# Reading a minibinder's interface with an SRPBCC protein

A lone tryptophan stands out in this binding site, on a helix where hydrophobic side chains give way to arginines and lysines. It belongs to our target, a ligand-binding SRPBCC domain-containing protein from Bacillota.

Target sequence: MLVTVKSVFNCNSDRFFDEIRKSKSLLYISKPLIKFKSLRRQLLPRELSEGKYLVKMYLLGLIPLGKQWIVITIDPNKKLIRDNGYSKLISKWDHQISLINIGNHKTLYTDAIEIDAGVLTPVIGVFAYIFYRWRQKRWKKLIKRNFNYDS

The binder has 94 residues, forming four helices and a long acidic loop.

Starting design: DDDDDEDLLTKAFQLLYYAIQESNLSEEELLAEIEEAMDEAFDDDDDDDDDDDDDDDDTDELIDLFVPVFEAVGNDEGVSKAIKLFLKIIKKSQ

Computed backbone of the complex, before any changes:
């Protein structure tokens, strides 16, 4: 099941790409739907780079989803970020962010997620759509605040 | 017990699956119905430059978002049962 969510944001695509790679942005735009806590008092790095990250995730900030591996691939030339993972319930979660410069300090931002959760795939797809629509609403708010992460 | 929480979460997802299956929607139709429900839910906020804030982003606000969206694509009774299980999990986690 492929879920696609798009928005046009009033932000330069190069600036937006730099901000997306910050751990603060991930935490900000996922609040309160998903909380991330590092394991063993480890903090997430200040900037996310290609690699694997082990986190605890919380749905609605409260429902423990358990430990998740997050595998990040970054292509700065194409302004693509791929974030994929899996769990017991979700055998495929393949998420890609793309930023396309559309001029006049505007960016076309796309979340594309391919999901396989067996019979639960439609349910997980509904949650994914809500989650990324919420995240894009949070991006709009963060851009209006000129990427001030303090709230 | 954490193992019990995973079982309740799986049951809640299964209840939502059965509630959605009664619609007989294809994946494309399901996503179209969700998009329409989300557009309706966010419609008042499109041009609202509230700048406030800083709210402590209330869990109740998010539940109020999830419930109408699932009710748009699933059976109301099945959705209500699943939401009760999610609330039970939340209460145990506090």
């Amino acid at each position: 099941m492929l879920v696609t969510v798009k928005s046009v944001f009033n932000c330069n695509s190069d600036r937006f790409f730099d901000e997306i790679r910050k751990s603060k942005s991930l935490l900000y735009i996922s609040k309160p739907l998903i909380k991330f806590k590092s394991l063993r008092r480890q903090l997430l790095p200040r900037e996310l780079s290609e690699g694997k990250y082990l986190v605890k995730m919380y749905l609605l900030g409260l429902i423990p989803l358990g430990k998740q591996w997050i595998v990040i691939t970054i292509d700065p030339n194409k302004k693509l970020i791929r974030d994929n993972g899996y769990s017991k319930l979700i055998s495929k979660w393949d998420h890609q962010i793309s930023l396309i410069n559309i001029g006049n300090h505007k960016t076309l931002y796309t979340d594309a997620i391919e999901i396989d959760a067996g019979v639960l795939t439609p349910v997980i797809g509904v949650f994914a759509y809500i989650f990324y629509r919420w995240r894009q609403k949070r991006w709009k708010k963060l851009i209006k605040r000129n990427f001030n992460y303090d709230s | 017990d954490d193992d019990d929480d995973e079982d309740l979460l799986t049951k809640a997802f299964q209840l939502l699956y059965y509630a959605i299956q009664e619609s007989n929607l294809s994946e494309e139709e399901l996503l179209a119905e969700i998009e329409e429900a989300m557009d309706e839910a966010f419609d008042d906020d499109d041009d609202d430059d509230d700048d406030d804030d800083d709210d402590d982003d209330d869990t109740d606000e998010l539940i109020d978002l999830f419930v109408p969206v699932f009710e748009a694509v699933g059976n109301d009774e099945g959705v209500s049962k699943a939401i009760k299980l999610f609330l039970k999990i939340i209460k145990k986690s506090q």

Nobody has measured binding here: every structure and outcome comes from computational prediction. Each candidate makes swaps in the template, the best binder so far.

## 1. Positions 65 and 66

What happens if we change leucine 65 to tyrosine and phenylalanine 66 to isoleucine? Both helix 3 residues touch target Ile130, and the phenylalanine also meets Leu33, Leu60 and Phe127.

Result: The candidate ranks lower, and the template stays. The tyrosine reaches target Arg133, Trp134 and Lys137, but the isoleucine only grazes Ile130. Losing the phenylalanine's hydrophobic packing may outweigh the gains.

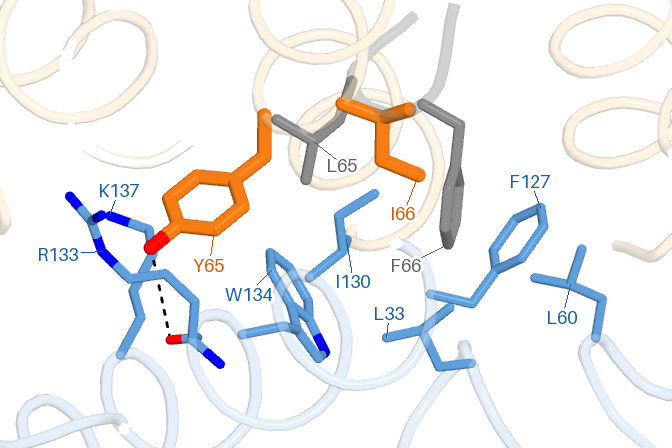
Leucine 65 to tyrosine and phenylalanine 66 to isoleucine near target Phe127, Ile130 and Trp134, with old side chains gray, new ones orange and target residues blue. Only one of the repeated predictions is pictured each time, with dashes for its possible hydrogen bonds; some don't hold up in repeat predictions, and the text doesn't count them.

## 2. Positions 42 and 65

What about phenylalanine 42 to glutamate with leucine 65 to glutamate? The loop phenylalanine lies against target Arg133, Trp134 and Lys137, the leucine against Ile130.

Result: This is a far poorer predicted binder, with no reliable placement on the target. Despite the positive charges nearby, carboxylates probably cannot replace hydrophobic surface here.

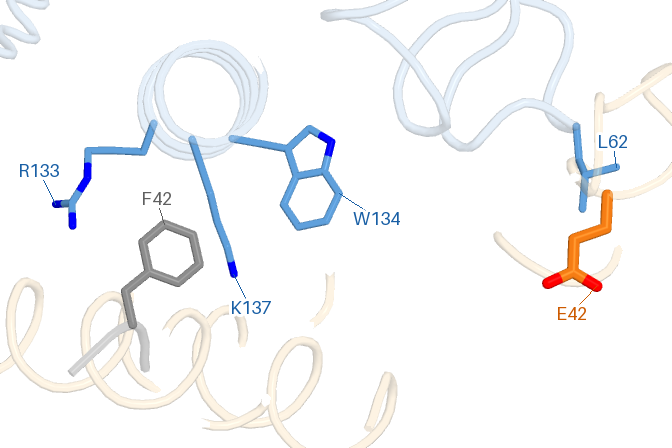
Phenylalanine 42 to glutamate, overlaid on the template's pose, beside target Arg133, Trp134 and Lys137.

## 3. Positions 34 and 62

How do isoleucine 34 to phenylalanine and leucine 62 to methionine fare? The isoleucine, in helix 2, meets target Val126 and Tyr129; the leucine, in helix 3, meets target Pro32, Leu33 and Leu60.

Result: The pair ranks far lower and yields no trustworthy pose. Both swaps remain hydrophobic, so shape is the likelier problem, though either could be responsible.

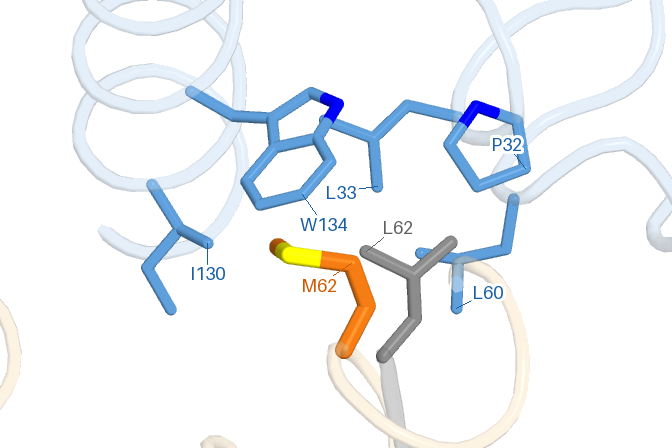
Leucine 62 to methionine near target Pro32, Leu33 and Leu60.

## 4. Positions 34 and 52

What follows from isoleucine 34 to alanine, beside target Val126 and Tyr129, plus aspartate 52 to threonine, at a loop position without steady contact?

Result: This better predicted binder becomes the template. The alanine keeps only target Tyr129, and the threonine stays free. Binder Asp55 and Asp58 gain salt bridges to target Lys31 and Arg138. A smaller residue 34 may let the binder settle differently, but neither swap is tested alone.

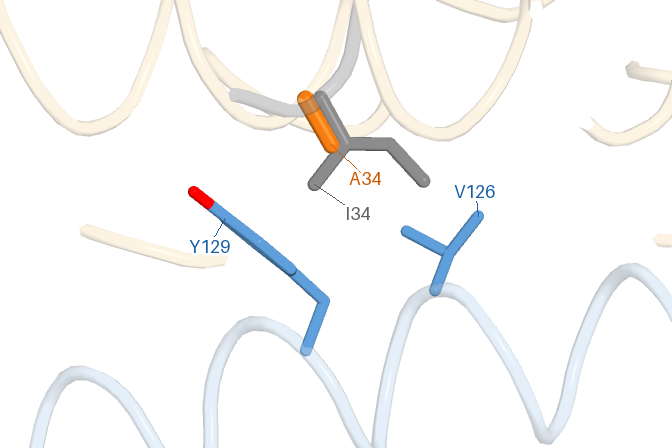
Isoleucine 34 to alanine beside target Val126 and Tyr129.

## 5. Position 17

In helix 1, a tyrosine rests on target Val119. What does tyrosine 17 to glutamine do?

Result: Predicted binding is about the same, so the tyrosine stays. Glutamine adds target Leu120, Pro122 and Val123, hydrogen-bonding to the latter's backbone. Losing the salt bridge to target Lys31 may offset this.

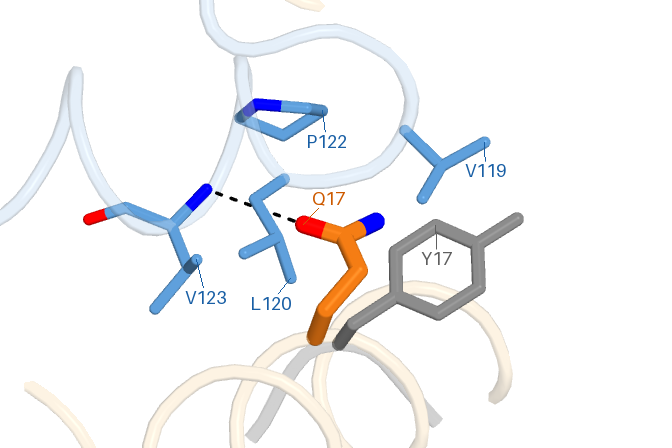
Tyrosine 17 to glutamine with target Val119, Leu120, Pro122 and Val123.

## 6. Positions 48 and 63

What should we expect from aspartate 48 to asparagine in the loop and isoleucine 63 to threonine in helix 3? Neither original steadily touches the target.

Result: The ranking hardly moves, and neither swap is kept. The asparagine stays free and the threonine just brushes target Leu60, suggesting both are peripheral.

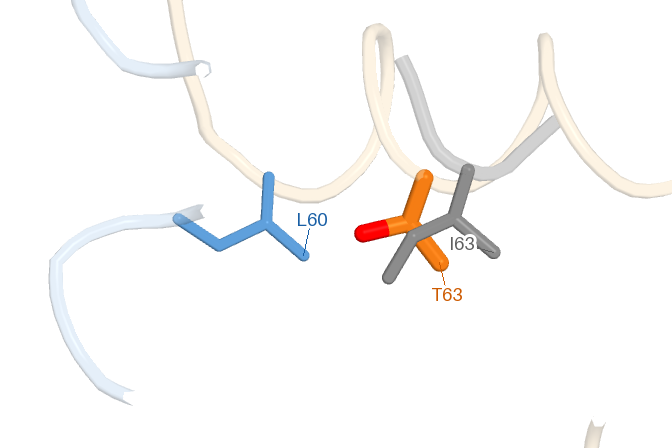
Isoleucine 63 to threonine near target Leu60.

## 7. Positions 59 and 61

How does helix 3 take threonine 59 to phenylalanine and glutamate 61 to glutamine? The threonine grazes target Pro32; the glutamate lies on Trp134 and pairs with Lys137.

Result: The candidate ranks about level with the template, which stays. The ring reaches target Leu62, while glutamine keeps Trp134 without the salt bridge. Gain and loss may cancel.

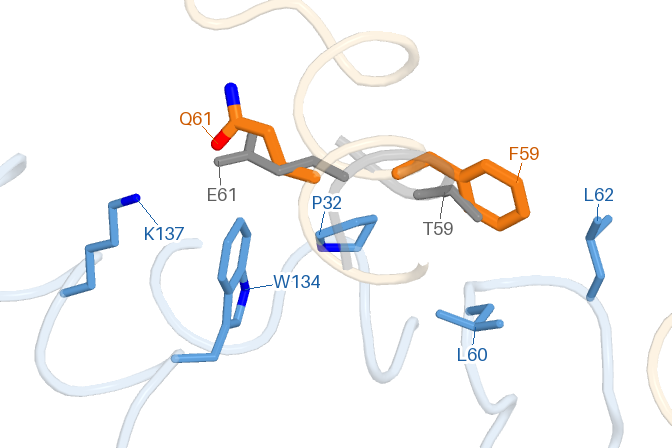
Threonine 59 to phenylalanine and glutamate 61 to glutamine near target Pro32, Leu62, Trp134 and Lys137.

## 8. Position 70

A helix 3 ring covers target Val126 and Phe127. What comes of phenylalanine 70 to alanine?

Result: Predicted binding barely changes, and the template stands. Alanine makes no steady contact, but the binder shifts, and its Leu16 reaches target Val126. Helix 1 may be compensating.

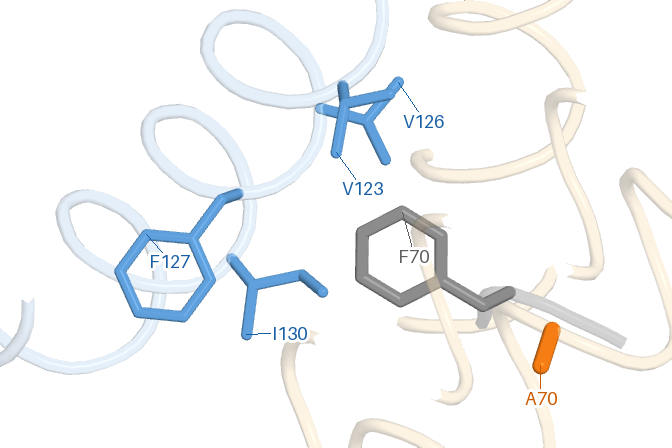
Phenylalanine 70 to alanine beside target Val126 and Phe127.

## 9. Position 6

What about glutamate 6 to glutamine, where helix 1 forms a salt bridge with target Lys88?

Result: The ranking is essentially unchanged, so glutamate remains. Glutamine hydrogen-bonds to the backbone of target Pro64 instead, perhaps an even trade.

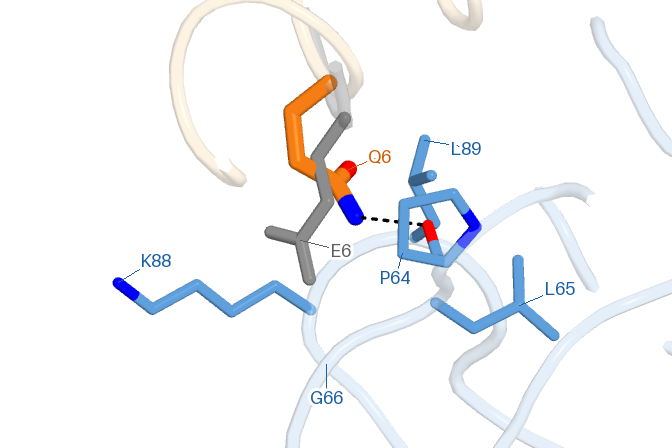
Glutamate 6 to glutamine near target Pro64 and Lys88.

## 10. Positions 59 and 93

Where do threonine 59 to arginine and serine 93 to asparagine lead? The threonine skims target Pro32; the serine, in helix 4, touches target Leu62 and hydrogen-bonds to its backbone.

Result: The pair is predicted to boost binding and joins the template. Arginine lies along target Leu60 and Leu62 and hydrogen-bonds to the Leu60 backbone. Asparagine keeps serine's packing but loses its hydrogen bond. Arginine's long stem and polar tip plausibly suit this spot, though the credit cannot be divided.

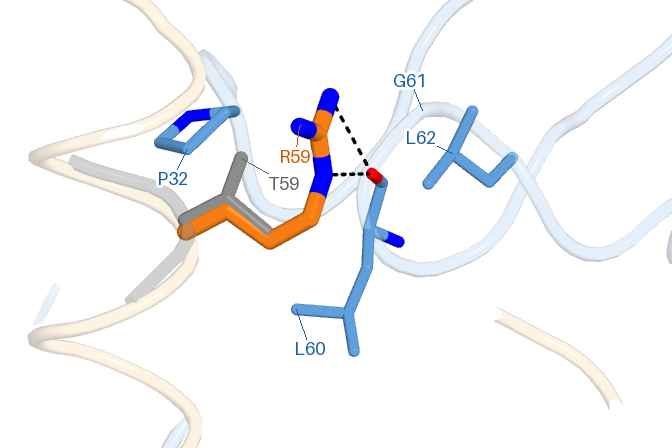
Threonine 59 to arginine with target Pro32, Leu60 and Leu62.

## 11. Positions 35 and 55

What happens with glutamate 35 to valine and aspartate 55 to serine? The glutamate, in helix 2, leans on target Tyr129; the aspartate, in helix 3, now only brushes Lys31 and Pro32.

Result: This is a comparable predicted binder, and the template holds. Valine still meets target Tyr129, suggesting that contact needs no charge, while serine grazes Pro32.

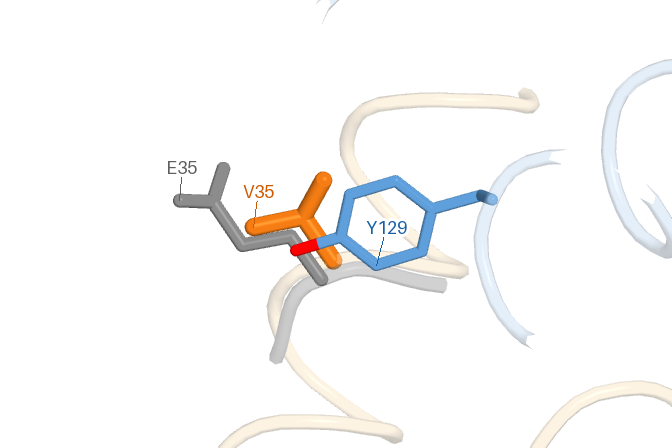
Glutamate 35 to valine beside target Tyr129.

## 12. Positions 39 and 43

How do aspartate 39 to glutamate and aspartate 43 to phenylalanine compare? The first, in helix 2, forms a salt bridge with target Arg133; the second, in the loop, hydrogen-bonds through its backbone to target Lys137.

Result: They are predicted to diminish binding. Glutamate scarcely reaches target Arg133, the new ring finds no steady partner, and binder Phe42 loses Arg133 too. Geometry seems to matter here as well as charge.

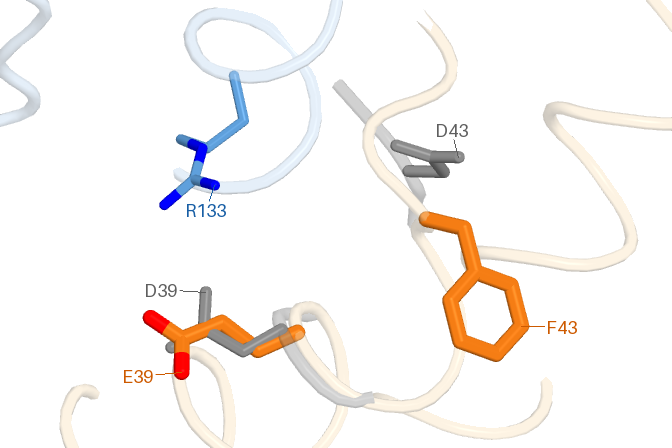
Aspartate 39 to glutamate and aspartate 43 to phenylalanine near target Arg133.

## 13. Positions 27 and 65

What of glutamate 27 to aspartate with leucine 65 to isoleucine? The glutamate, in helix 2, touches target Met1; the leucine now grazes Trp134.

Result: The candidate ranks far lower. Aspartate keeps target Met1, isoleucine loses contact, and the pose shifts, with binder Phe13 leaving target Leu89, Leu120 and Ile124. That loss may matter, but the local contacts do not explain the shift.

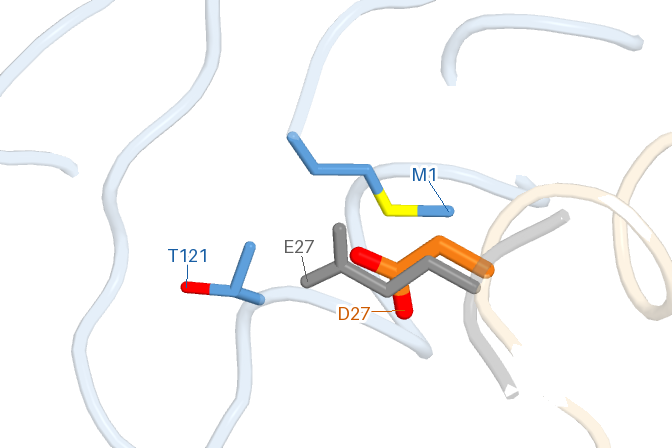
Glutamate 27 to aspartate near target Met1 and Thr121.

## 14. Position 89

What does isoleucine 89 to leucine do where helix 4 meets target Ile63?

Result: It ranks higher and enters the template. Leucine keeps the same partner. Elsewhere, binder Phe86 trades target Phe127 for Leu60, and the acidic loop adds contacts with target Lys141 and Lys144. Moving the side chain's branch may adjust neighbouring packing.

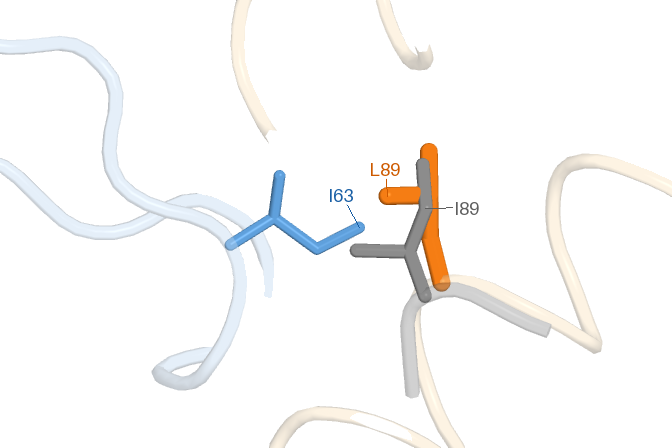
Isoleucine 89 to leucine beside target Ile63.

## 15. Position 35

Back at the contact with target Tyr129, how does glutamate 35 to aspartate fare?

Result: It gives a poorer predicted binder, despite a new hydrogen bond to target Tyr129 and a salt bridge to Arg133. Since valine is tolerated, shortness alone seems an unlikely cause; a charge held close to the helix may fit poorly.

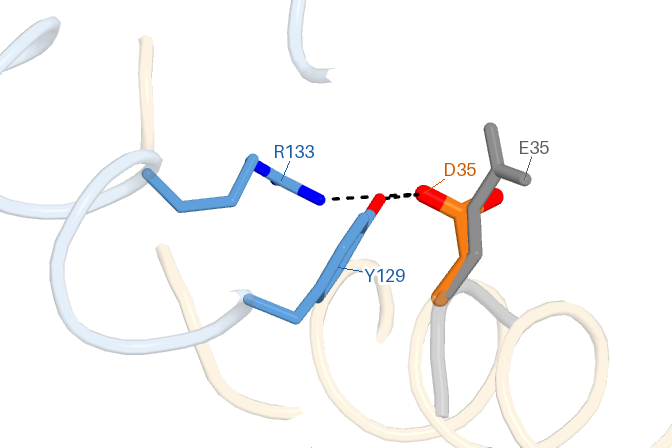
Glutamate 35 to aspartate with target Tyr129 and Arg133.

## 16. Positions 27 and 61

What follows from glutamate 27 to alanine and glutamate 61 to phenylalanine? The first touches target Met1; the second lies on Trp134 and pairs with Lys137.

Result: The swaps are predicted to diminish binding sharply, leaving no dependable pose. Glutamine is tolerated at 61, so the ring's bulk or the shortening at 27 seems likelier to blame than the lost salt bridge.

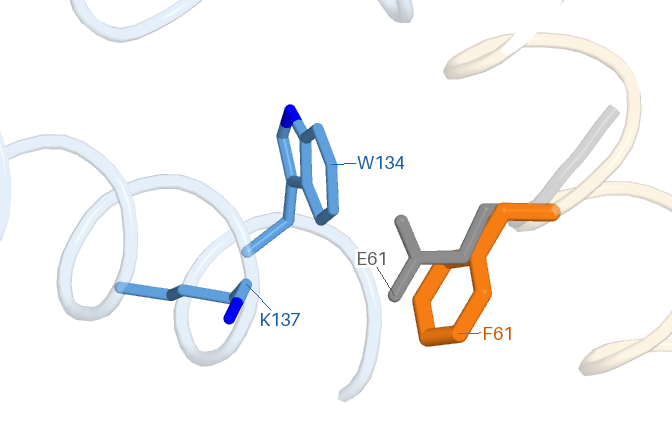
Glutamate 61 to phenylalanine near target Trp134 and Lys137.

## What does this target want?

Candidate 14 is the overall best, a far better predicted binder than the start, with a confidently modelled interface. It carries isoleucine 34 to alanine, aspartate 52 to threonine, threonine 59 to arginine, isoleucine 89 to leucine and serine 93 to asparagine.

Final design: DDDDDEDLLTKAFQLLYYAIQESNLSEEELLAEAEEAMDEAFDDDDDDDDDTDDDDDDRDELIDLFVPVFEAVGNDEGVSKAIKLFLKLIKKNQ

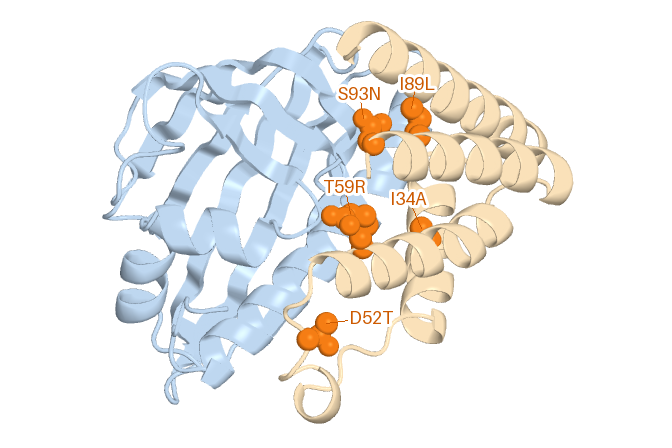
The final complex, with the target pale blue, the binder pale orange and the swapped side chains as orange spheres.

The predictions favor a hydrophobic centre. Binder Phe13, Leu16, Met38 and Phe66 cover the target helix from Val123 to Phe131, while binder Phe42 and Leu62 meet target Trp134. Leucine is preferred to isoleucine at binder position 89. Paired swaps also support a small residue at 34 and arginine at 59.

Around that centre, the predictions favor well-placed acids: binder Asp39, Asp47, Asp53 and Asp58 pair with target Arg133, Lys144, Lys141 and Arg138, respectively. Binder positions 6, 17 and 70 tolerate the swaps tried.

The predictions argue against aspartate at binder position 35. Less certainly, because the swaps come in pairs, they disfavor acids at 42 and 65, rings at 34, 43 or 61, shortening 27, lengthening 39, and replacing binder Leu62, Leu65 or Phe66. They tend to reward keeping the hydrophobic fit intact, and an extra polar contact does not guarantee a higher rank.